# Editing a nanobody against a thermonuclease family protein

The target is a thermonuclease family protein from *Sphingorhabdus soli*.

Target sequence: MLAASLVACAAVSPTTRDREPLSACSVTDGDTLRCQDERVRLLGIDAPEMPGHCRQDRTCVEGDPLESKLALEQAIAQKRLTIERVAKDRYGRTLALVFADKQDVSCILLAGGYAVYVERWDNGRRIHNDCPAAAQ

Starting nanobody, numbered sequentially along the chain: EVQLVESGGGLVQPGGSLRLSCVGSGRTFGNSATGWYRQAPGQEPEFLARIYISGRTNYADSVKGRFTISRDLAKSTVYLQMDYLKPEDTAVYYCNAYNVDLNEEAWGQGTQVTVSS

Predicted structure:
Amino acid sequence: MLAASLVACAAVSPTTRDREPLSACSVTDGDTLRCQDERVRLLGIDAPEMPGHCRQDRTCVEGDPLESKLALEQAIAQKRLTIERVAKDRYGRTLALVFADKQDVSCILLAGGYAVYVERWDNGRRIHNDCPAAAQ
Amino acid sequence: EVQLVESGGGLVQPGGSLRLSCVGSGRTFGNSATGWYRQAPGQEPEFLARIYISGRTNYADSVKGRFTISRDLAKSTVYLQMDYLKPEDTAVYYCNAYNVDLNEEAWGQGTQVTVSS
């Protein structure tokens, strides 16, 4: 008769949310990056969708998706990037805050008017705390 | 540090108009998203309008069509033109701004608007 030892896994501490270096990124659209093999979705914001990518079962953000994509490209261009990973979504994307020279990139996009704040997607109100005026 | 000062409030009759001004300090005011809020006694603050760095604007449904936000970057000033005012518009009006270059948010001290016969 084999005795099974059970070791309870403690809940993962929030220390996995520390900022880590991020590199080799390209911009997919106004709220999504691909960094090497990692798809990164900016937490708490929504950008206009590229043509043909707005699902029929949701309300999509109005605006020029290419303008929003360019704004994200400019926000990260020639910058030292760091990431605070928060979760994975059901599509395998990393939900995260991204920082360019220590500035929250989502705040740059929100202040520019290139994305909208979505409170229910802002886990722990992280974006709101970084730029309350822009995150409305 | 960004500092904001509101002005242009006062007493106006129903149906009247006012233009509020929000004057900002600093050379980088053009890299700020600036918005207007109001708060009546005993109520939570209400967002009214924002003008983004790009020049795009957003309005709360409650004021769309009556209020217009605009800016003069040379004067570091954002305006709120309020037309066809109602007694329900009576409140203290605040501007705020988020400056991307400084990574700072600022609030003004507010200006009283009273709409009454």
């Amino acid at each position: 008769m084999l005795a099974a030892s059970l070791v309870a896994c403690a809940a993962v501490s929030p220390t996995t949310r520390d900022r880590e270096p991020l590199s080799a990124c390209s911009v997919t659209d106004g709220d999504t990056l691909r960094c090497q093999d990692e798809r990164v979705r900016l937490l708490g914001i929504d950008a206009p969708e590229m043509p043909g990518h707005c699902r029929q079962d949701r309300t999509c953000v109005e605006g020029d998706p290419l303008e929003s994509k360019l704004a994200l490209e400019q926000a990260i261009a020639q910058k030292r990037l760091t990431i605070e990973r928060v979760a994975k979504d059901r599509y395998g994307r990393t939900l995260a805050l991204v920082f360019a020279d220590k500035q929250d990139v989502s705040c740059i996009l929100l202040a520019g008017g290139y994305a909208v704040y979505v409170e229910r997607w802002d886990n722990g109100r992280r974006i709101h705390n970084d730029c309350p005026a822009a995150a409305q | 540090e960004v500092q904001l000062v509101e002005s242009g409030g006062g007493l106006v009759q129903p149906g009247g108009s006012l233009r509020l001004s929000c004057v900002g300090s600093g050379r980088t005011f053009g890299n700020s998203a600036t918005g207007w809020y109001r708060q009546a006694p005993g109520q939570e603050p209400e967002f009214l309008a924002r003008i983004y760095i790009s020049g795009r604007t957003n309005y709360a449904d409650s004021v769309k069509g009556r209020f217009t936000i605009s800016r003069d970057l040379a004067k570091s000033t954002v305006y709120l033109q309020m037309d066809y005012l109602k007694p329900e518009d009576t409140a203290v009006y605040y501007c705020n701004a988020y400056n991307v270059d400084l990574n700072e948010e600022a609030w003004g001290q507010g200006t009283q608007v009273t709409v009454s016969s």

All structures and binding effects described here are computed predictions, and none has been measured.

## Mutant 1: p.Glu105Val

With p.Glu105Val, the binder is predicted to bind far worse than the starting design. Binder Glu105, in CDR3, lies against target Pro132 and Ala133 and hydrogen-bonds to the backbone of Ala133. Valine is shorter and has no polar group to make that bond. The mutant cannot be placed reliably on the target, so blaming the missing bond is an inference from the old contacts. Glu105 stays.

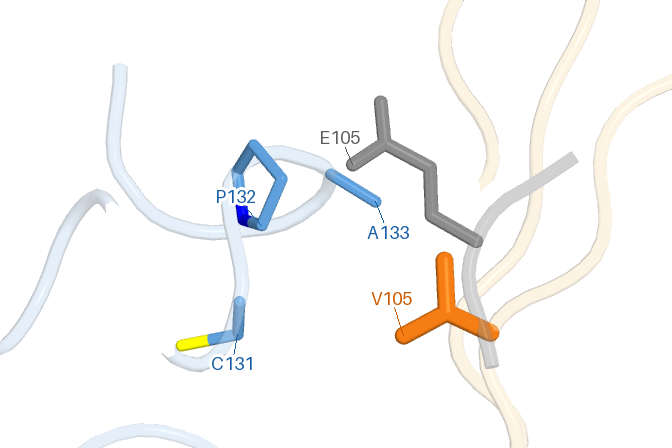
The p.Glu105Val site, with the old side chain in gray, the new one in orange, and target Cys131, Pro132 and Ala133 in blue. These views use one predicted model apiece and draw its polar contacts as dashes; the text goes by what most predictions agree on, which may be fewer bonds.

## Mutant 2: p.Glu105Phe

The predicted outcome of p.Glu105Phe is a much less stable complex. Phenylalanine offers more surface than valine, but its ring cannot replace the hydrogen bond to target Ala133 either, and again no dependable binding arrangement emerges. Hydrophobic bulk appears to be a poor substitute for glutamate's polar tip, and the edit is dropped.

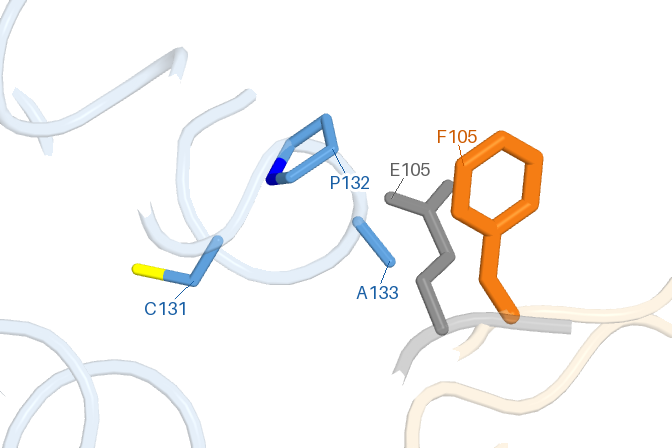
The p.Glu105Phe site with target Cys131, Pro132 and Ala133.

## Mutant 3: p.Tyr98Phe

For p.Tyr98Phe, computed affinity is lower than that of the starting design. In CDR3, binder Tyr98 rests against target Cys107, Ala111, Cys131 and Ala134, spanning a helix and the segment near the target's C-terminus. Phenylalanine lacks only the hydroxyl and keeps all these contacts except Ala134. The hydroxyl may help seat the ring or extend its reach, and tyrosine is retained.

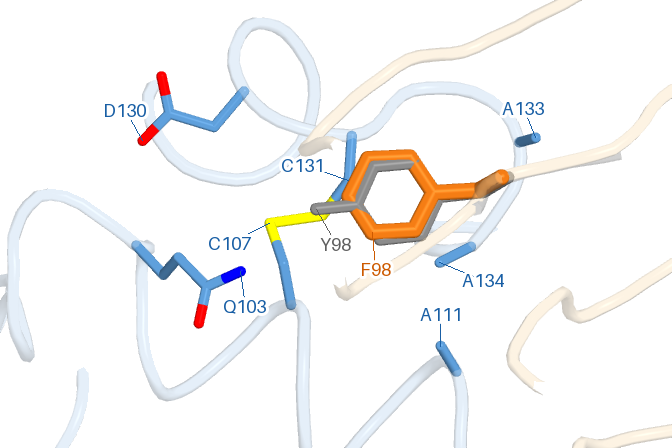
The p.Tyr98Phe site with target residues including Gln103, Cys107, Ala111, Cys131 and Ala134.

## Mutant 4: p.Tyr52Phe

The edit p.Tyr52Phe seems to diminish predicted affinity. Binder Tyr52, in CDR2, covers target Ala111, Gly112 and Gly113, where the helix gives way to a loop. Phenylalanine keeps these contacts and adds target Leu110, so the contacts do not explain the decline. The starting design remains the best design so far.

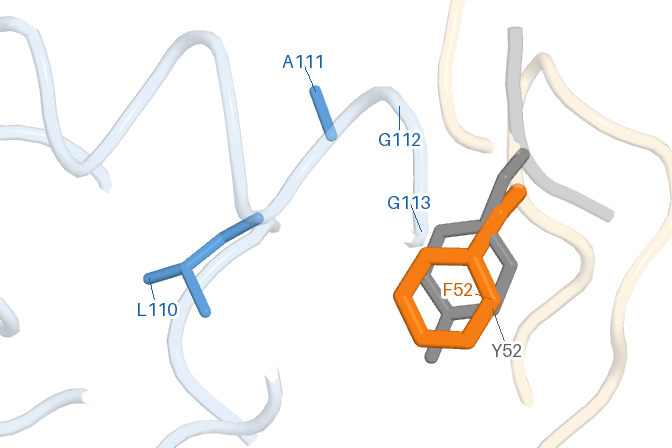
The p.Tyr52Phe site with target Leu110, Ala111, Gly112 and Gly113.

## Mutant 5: p.Tyr52Ala

Set against the best design so far, p.Tyr52Ala shows superior predicted binding. Where the ring lay against the helix end, alanine only grazes target Leu110 through Gly113.

The surrounding contacts shift. Binder Ala33 reaches target Ala134, and binder Tyr37 gains a hydrogen bond to the backbone of target Pro132. Binder Arg50 moves its hydrogen bond from the backbone of target Ala133 to that of Leu110, while binder Ser54 loses contact with target Tyr114. A plausible reading is that removing the ring lets its neighbors settle more favorably. Ala52 is carried forward.

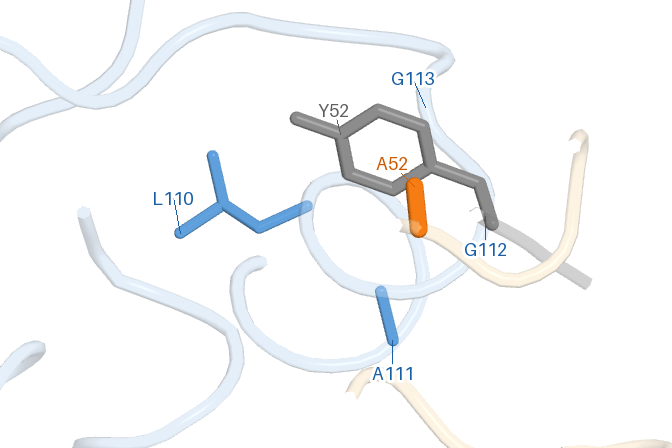
The p.Tyr52Ala site with target Leu110 through Gly113.

## Mutant 6: p.Arg50Lys

As for p.Arg50Lys, the binder ends up with better predicted binding. In CDR2, binder Arg50 hydrogen-bonds to the backbone of target Leu110 and touches target Ala134 and Gln136. Lysine gives up the Gln136 contact in this model, keeps the others, and adds a hydrogen bond to the Ala134 backbone.

Both side chains are positive, so geometry is the likelier explanation: lysine's compact amino group may fit better between backbone carbonyls of the helix and the C-terminal tail. Lys50 joins Ala52 in the best design so far.

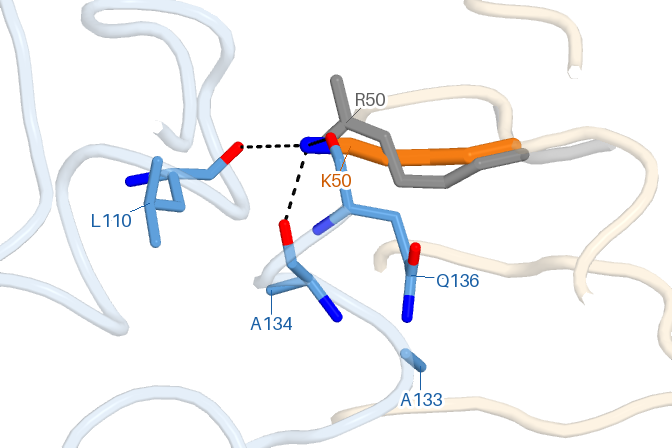
The p.Arg50Lys site with target Leu110, Ala133, Ala134 and Gln136.

## Mutant 7: p.Asn96Gln and p.Tyr98Trp

Together, p.Asn96Gln and p.Tyr98Trp greatly destabilize the modelled complex. In the best design so far, binder Asn96 touches target Ala133. Binder Tyr98 has its original packing partners and by now also a hydrogen bond to target Gln103.

Both edits enlarge CDR3 side chains, and tryptophan also removes the hydroxyl. Crowding is a reasonable guess, but there is no trustworthy structure to inspect, and neither edit can be blamed alone. Both are discarded.

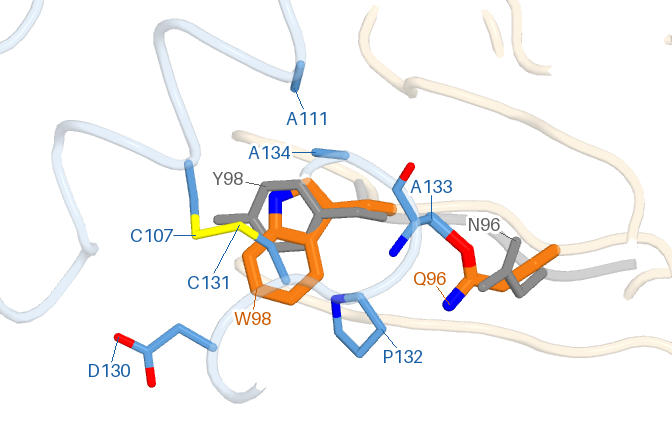
The p.Asn96Gln and p.Tyr98Trp sites with target Cys107, Ala111 and Asp130 through Ala134.

## Mutant 8: p.Glu105Ile

The p.Glu105Ile mutant has far lower predicted affinity than the best design so far. Isoleucine still touches target Pro132 but loses both the packing and the hydrogen bond at target Ala133. Binder Tyr98 also loses target Ala134, and a new bond from binder Asn96 to the Ala133 backbone apparently does not compensate.

Valine, phenylalanine and isoleucine all fare badly, which suggests that this position needs glutamate's hydrogen bonding, though its charge and reach could also matter. Glu105 stays.

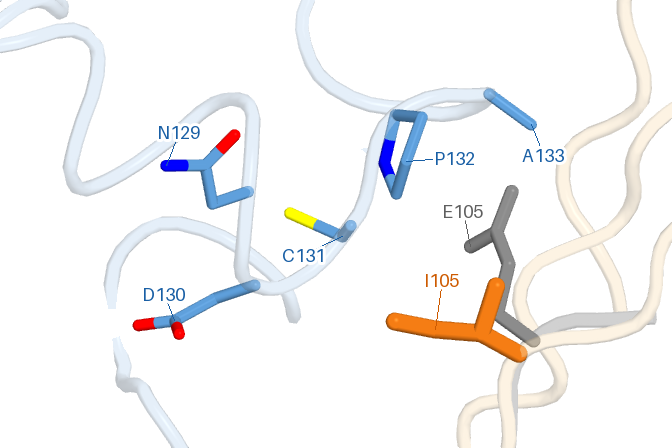
The p.Glu105Ile site with target Asn129 through Ala133.

## Mutant 9: p.Asp101Leu

The edit p.Asp101Leu seems to leave predicted affinity intact. Neither aspartate nor leucine makes lasting contact with the target from this CDR3 position, which probably explains why so large a chemical change matters so little. Neighboring binder Val100 loses its contact with target Ile108 at no evident cost. The edit is not adopted.

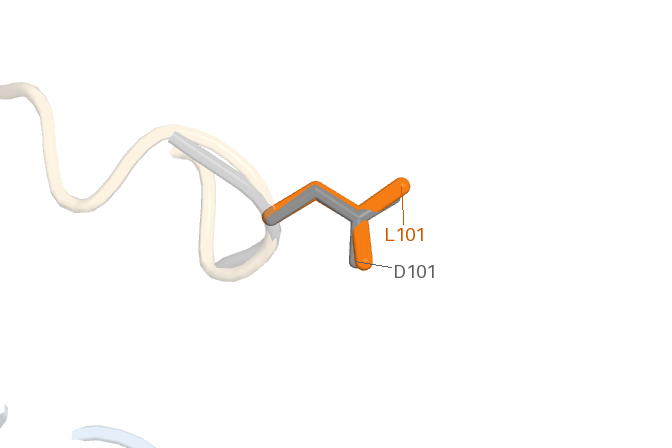
The p.Asp101Leu site, with no target residue near enough to be drawn.

## Mutant 10: p.Ala52Phe

Compared with the best design so far, p.Ala52Phe has far inferior computed binding. The ring presses against target Leu110, Gly112 and Gly113, which alanine only brushes, but binder Ala33 and Lys50 both lose their packing against target Ala134.

As with tyrosine and phenylalanine earlier, a ring here seems to make its own contacts at its neighbors' expense, perhaps by propping the surfaces apart. Ala52 is kept.

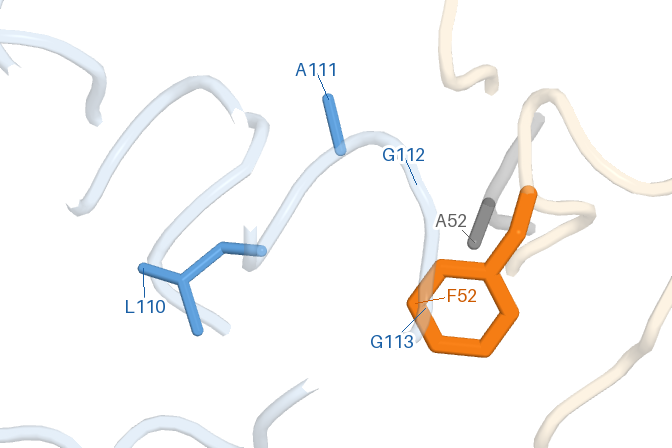
The p.Ala52Phe site with target Leu110 through Gly113.

## Mutant 11: p.Ile53Tyr

With p.Ile53Tyr, the binder is expected to bind about as well as before. Binder Ile53, in CDR2, touches target Ala111 and Gly112, and its backbone hydrogen-bonds to that of Ala111. Tyrosine preserves all this and reaches target Tyr114, while binder Ala52 settles against Gly112.

The added contacts bring no clear benefit, possibly because the main contribution here is the backbone bond, which either residue can make. Ile53 stays in the best design so far.

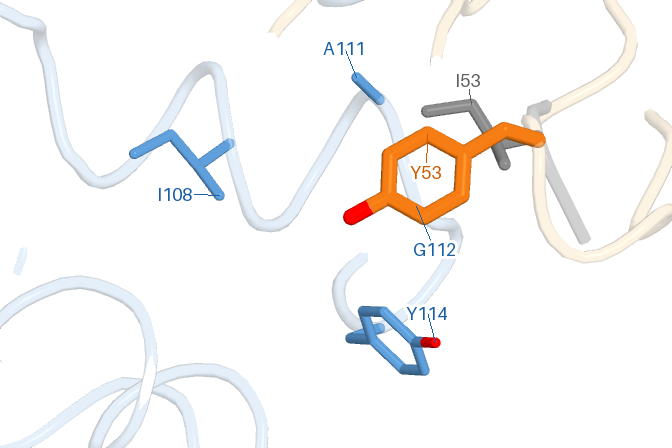
The p.Ile53Tyr site with target Ile108, Ala111, Gly112 and Tyr114.

## Mutant 12: p.Ile53Glu and p.Ser54Asn

The predicted outcome of p.Ile53Glu with p.Ser54Asn is a more stable complex. In CDR2, binder Glu53 keeps the backbone bond to target Ala111 and the contact with Gly112, but no longer packs against Ala111. Before the edit, binder Ser54 hydrogen-bonds to the backbone of target Gly112. Asn54 bonds to the backbones of both Gly112 and Gly113, lies against both, and also forms a backbone-to-backbone bond with Gly112. Binder Arg56 gains packing against target Gly113 and Val116.

Glycines leave their backbone accessible, which may suit asparagine's amide. However, the edits arrive together, so the credit belongs to the pair. Both are carried forward.

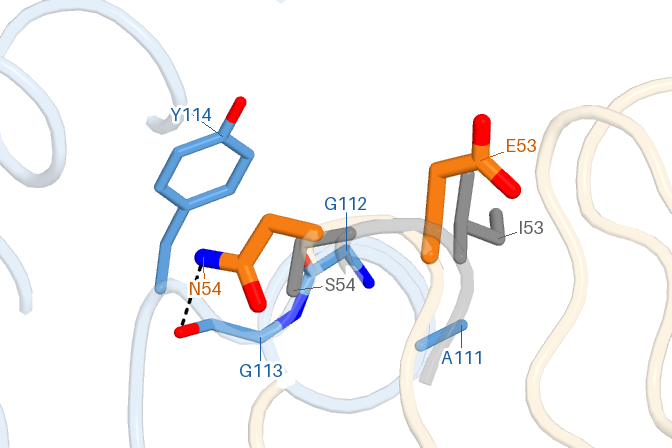
The p.Ile53Glu and p.Ser54Asn sites with target Ala111 through Tyr114.

## Mutant 13: p.Tyr98Glu

For p.Tyr98Glu, predicted affinity falls far below that of the best design so far. Binder Tyr98 hydrogen-bonds to target Gln103 and covers the largely nonpolar patch of target Cys107, Ala111, Cys131 and Ala134. Glutamate removes the ring and would probably bury a charge there. This remains an inference, because the mutant's position on the target is uncertain. Tyr98 is retained.

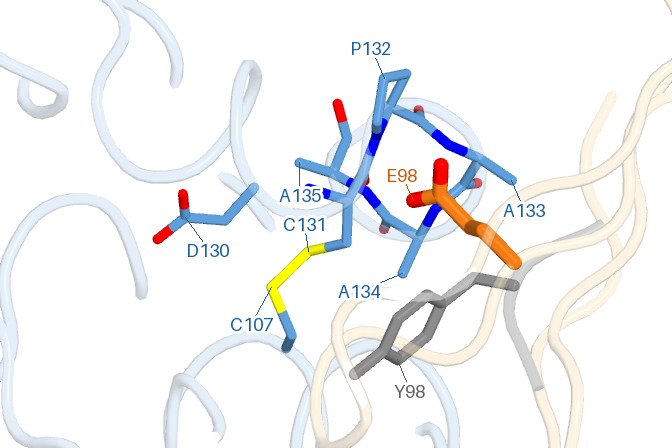
The p.Tyr98Glu mutant laid onto the earlier design's pose, with target Cys107 and Asp130 through Ala135.

## Mutant 14: p.Asn58Lys

The edit p.Asn58Lys appears to leave computed affinity much as it is. At this CDR2 position, both residues hydrogen-bond to the backbone of target Gln136, and lysine also lies against that residue. Binder Lys50 swaps its packing against Gln136, present in the best design so far, for a bond to the Gln136 backbone. Binder Glu105 gains contact with target Cys131, while binder Arg56 loses its packing against target Gly113 and Val116. The gains and losses may cancel, and Asn58 stays.

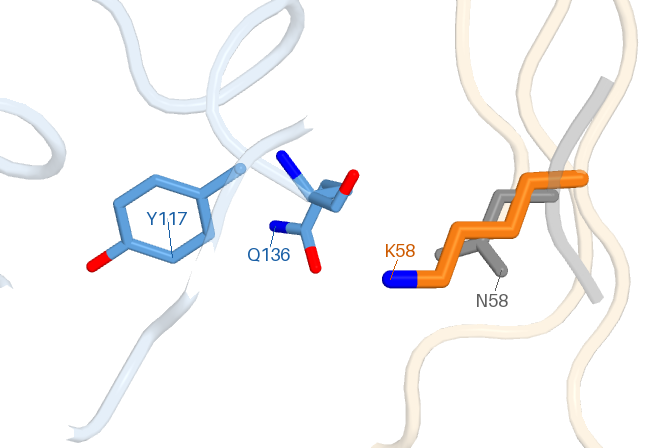
The p.Asn58Lys site with target Tyr117 and Gln136.

## Mutant 15: p.Glu53Asn

Set against the best design so far, p.Glu53Asn is nearly indistinguishable in predicted binding. Asparagine keeps the backbone bond to target Ala111 and the contact with target Gly112, although binder Tyr98 loses touch with target Ala134. The negative charge therefore seems dispensable, consistent with a position that works mainly through its backbone. Glu53 remains.

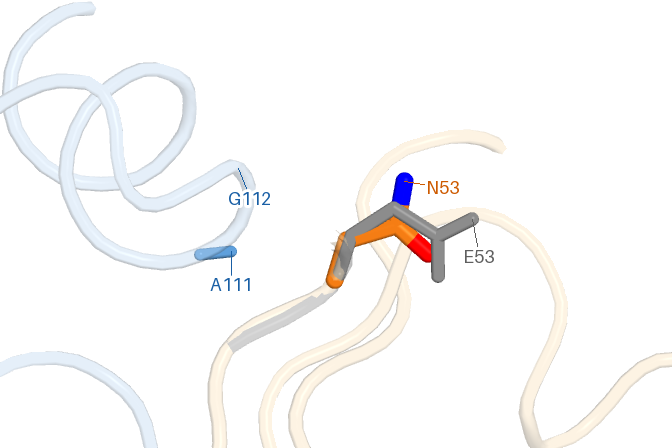
The p.Glu53Asn site with target Ala111 and Gly112.

## Mutant 16: p.Asn96Trp

As for p.Asn96Trp, the binder ends up with far worse predicted binding. Tryptophan touches target Ala133, as asparagine does, but binder Ala33 loses target Ala134, and binder Lys50 no longer packs against target Ala134 or Gln136. The large ring may push the target's tail away from these partners. The edit is dropped.

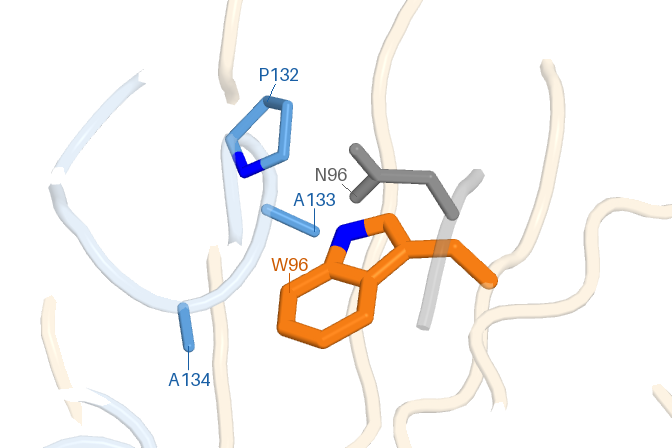
The p.Asn96Trp site with target Pro132, Ala133 and Ala134.

## The final design: p.Arg50Lys, p.Tyr52Ala, p.Ile53Glu and p.Ser54Asn

The best design overall is mutant 12, whose accumulated edits all lie in CDR2. It is predicted to bind far better than the starting design, and its interface is modelled with confidence.

Final sequence: EVQLVESGGGLVQPGGSLRLSCVGSGRTFGNSATGWYRQAPGQEPEFLAKIAENGRTNYADSVKGRFTISRDLAKSTVYLQMDYLKPEDTAVYYCNAYNVDLNEEAWGQGTQVTVSS

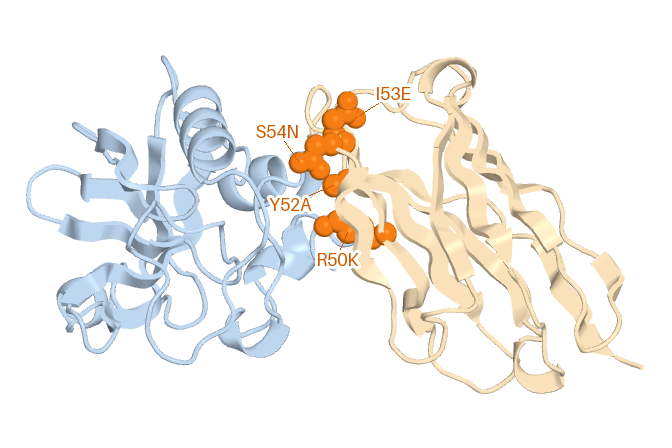
The whole final complex, with the target in pale blue, the binder in pale orange, and the side chains that differ from the start as orange spheres.

## What this target wants from a binder

The predictions favor a binder that spans the target's helix and loop from Cys107 to Gly113 and its tail from Cys131 to Gln136. This surface is rich in alanine and glycine, and most hydrogen bonds go to its backbone.

In the binder's CDR3, they favor Tyr98, with both ring and hydroxyl, and Glu105, whose polar tip reaches the tail. In CDR2, they favor lysine at position 50, a small residue such as alanine at 52, and the Glu53 and Asn54 pair at the helix end. Binder Ala33, Tyr37, Phe47, Arg56, Val100 and Asn103 add modelled contacts, but their preferences are untested. Binder positions 53, 58 and 101 tolerate the single edits tried without clear gain.

The predictions argue against hydrophobic replacements at binder position 105, phenylalanine or glutamate at 98, aromatic rings at 52, tryptophan at 96, and enlarging 96 and 98 together. Overall, they favor side chains that reach the target's exposed backbone while leaving their neighbors room to pack.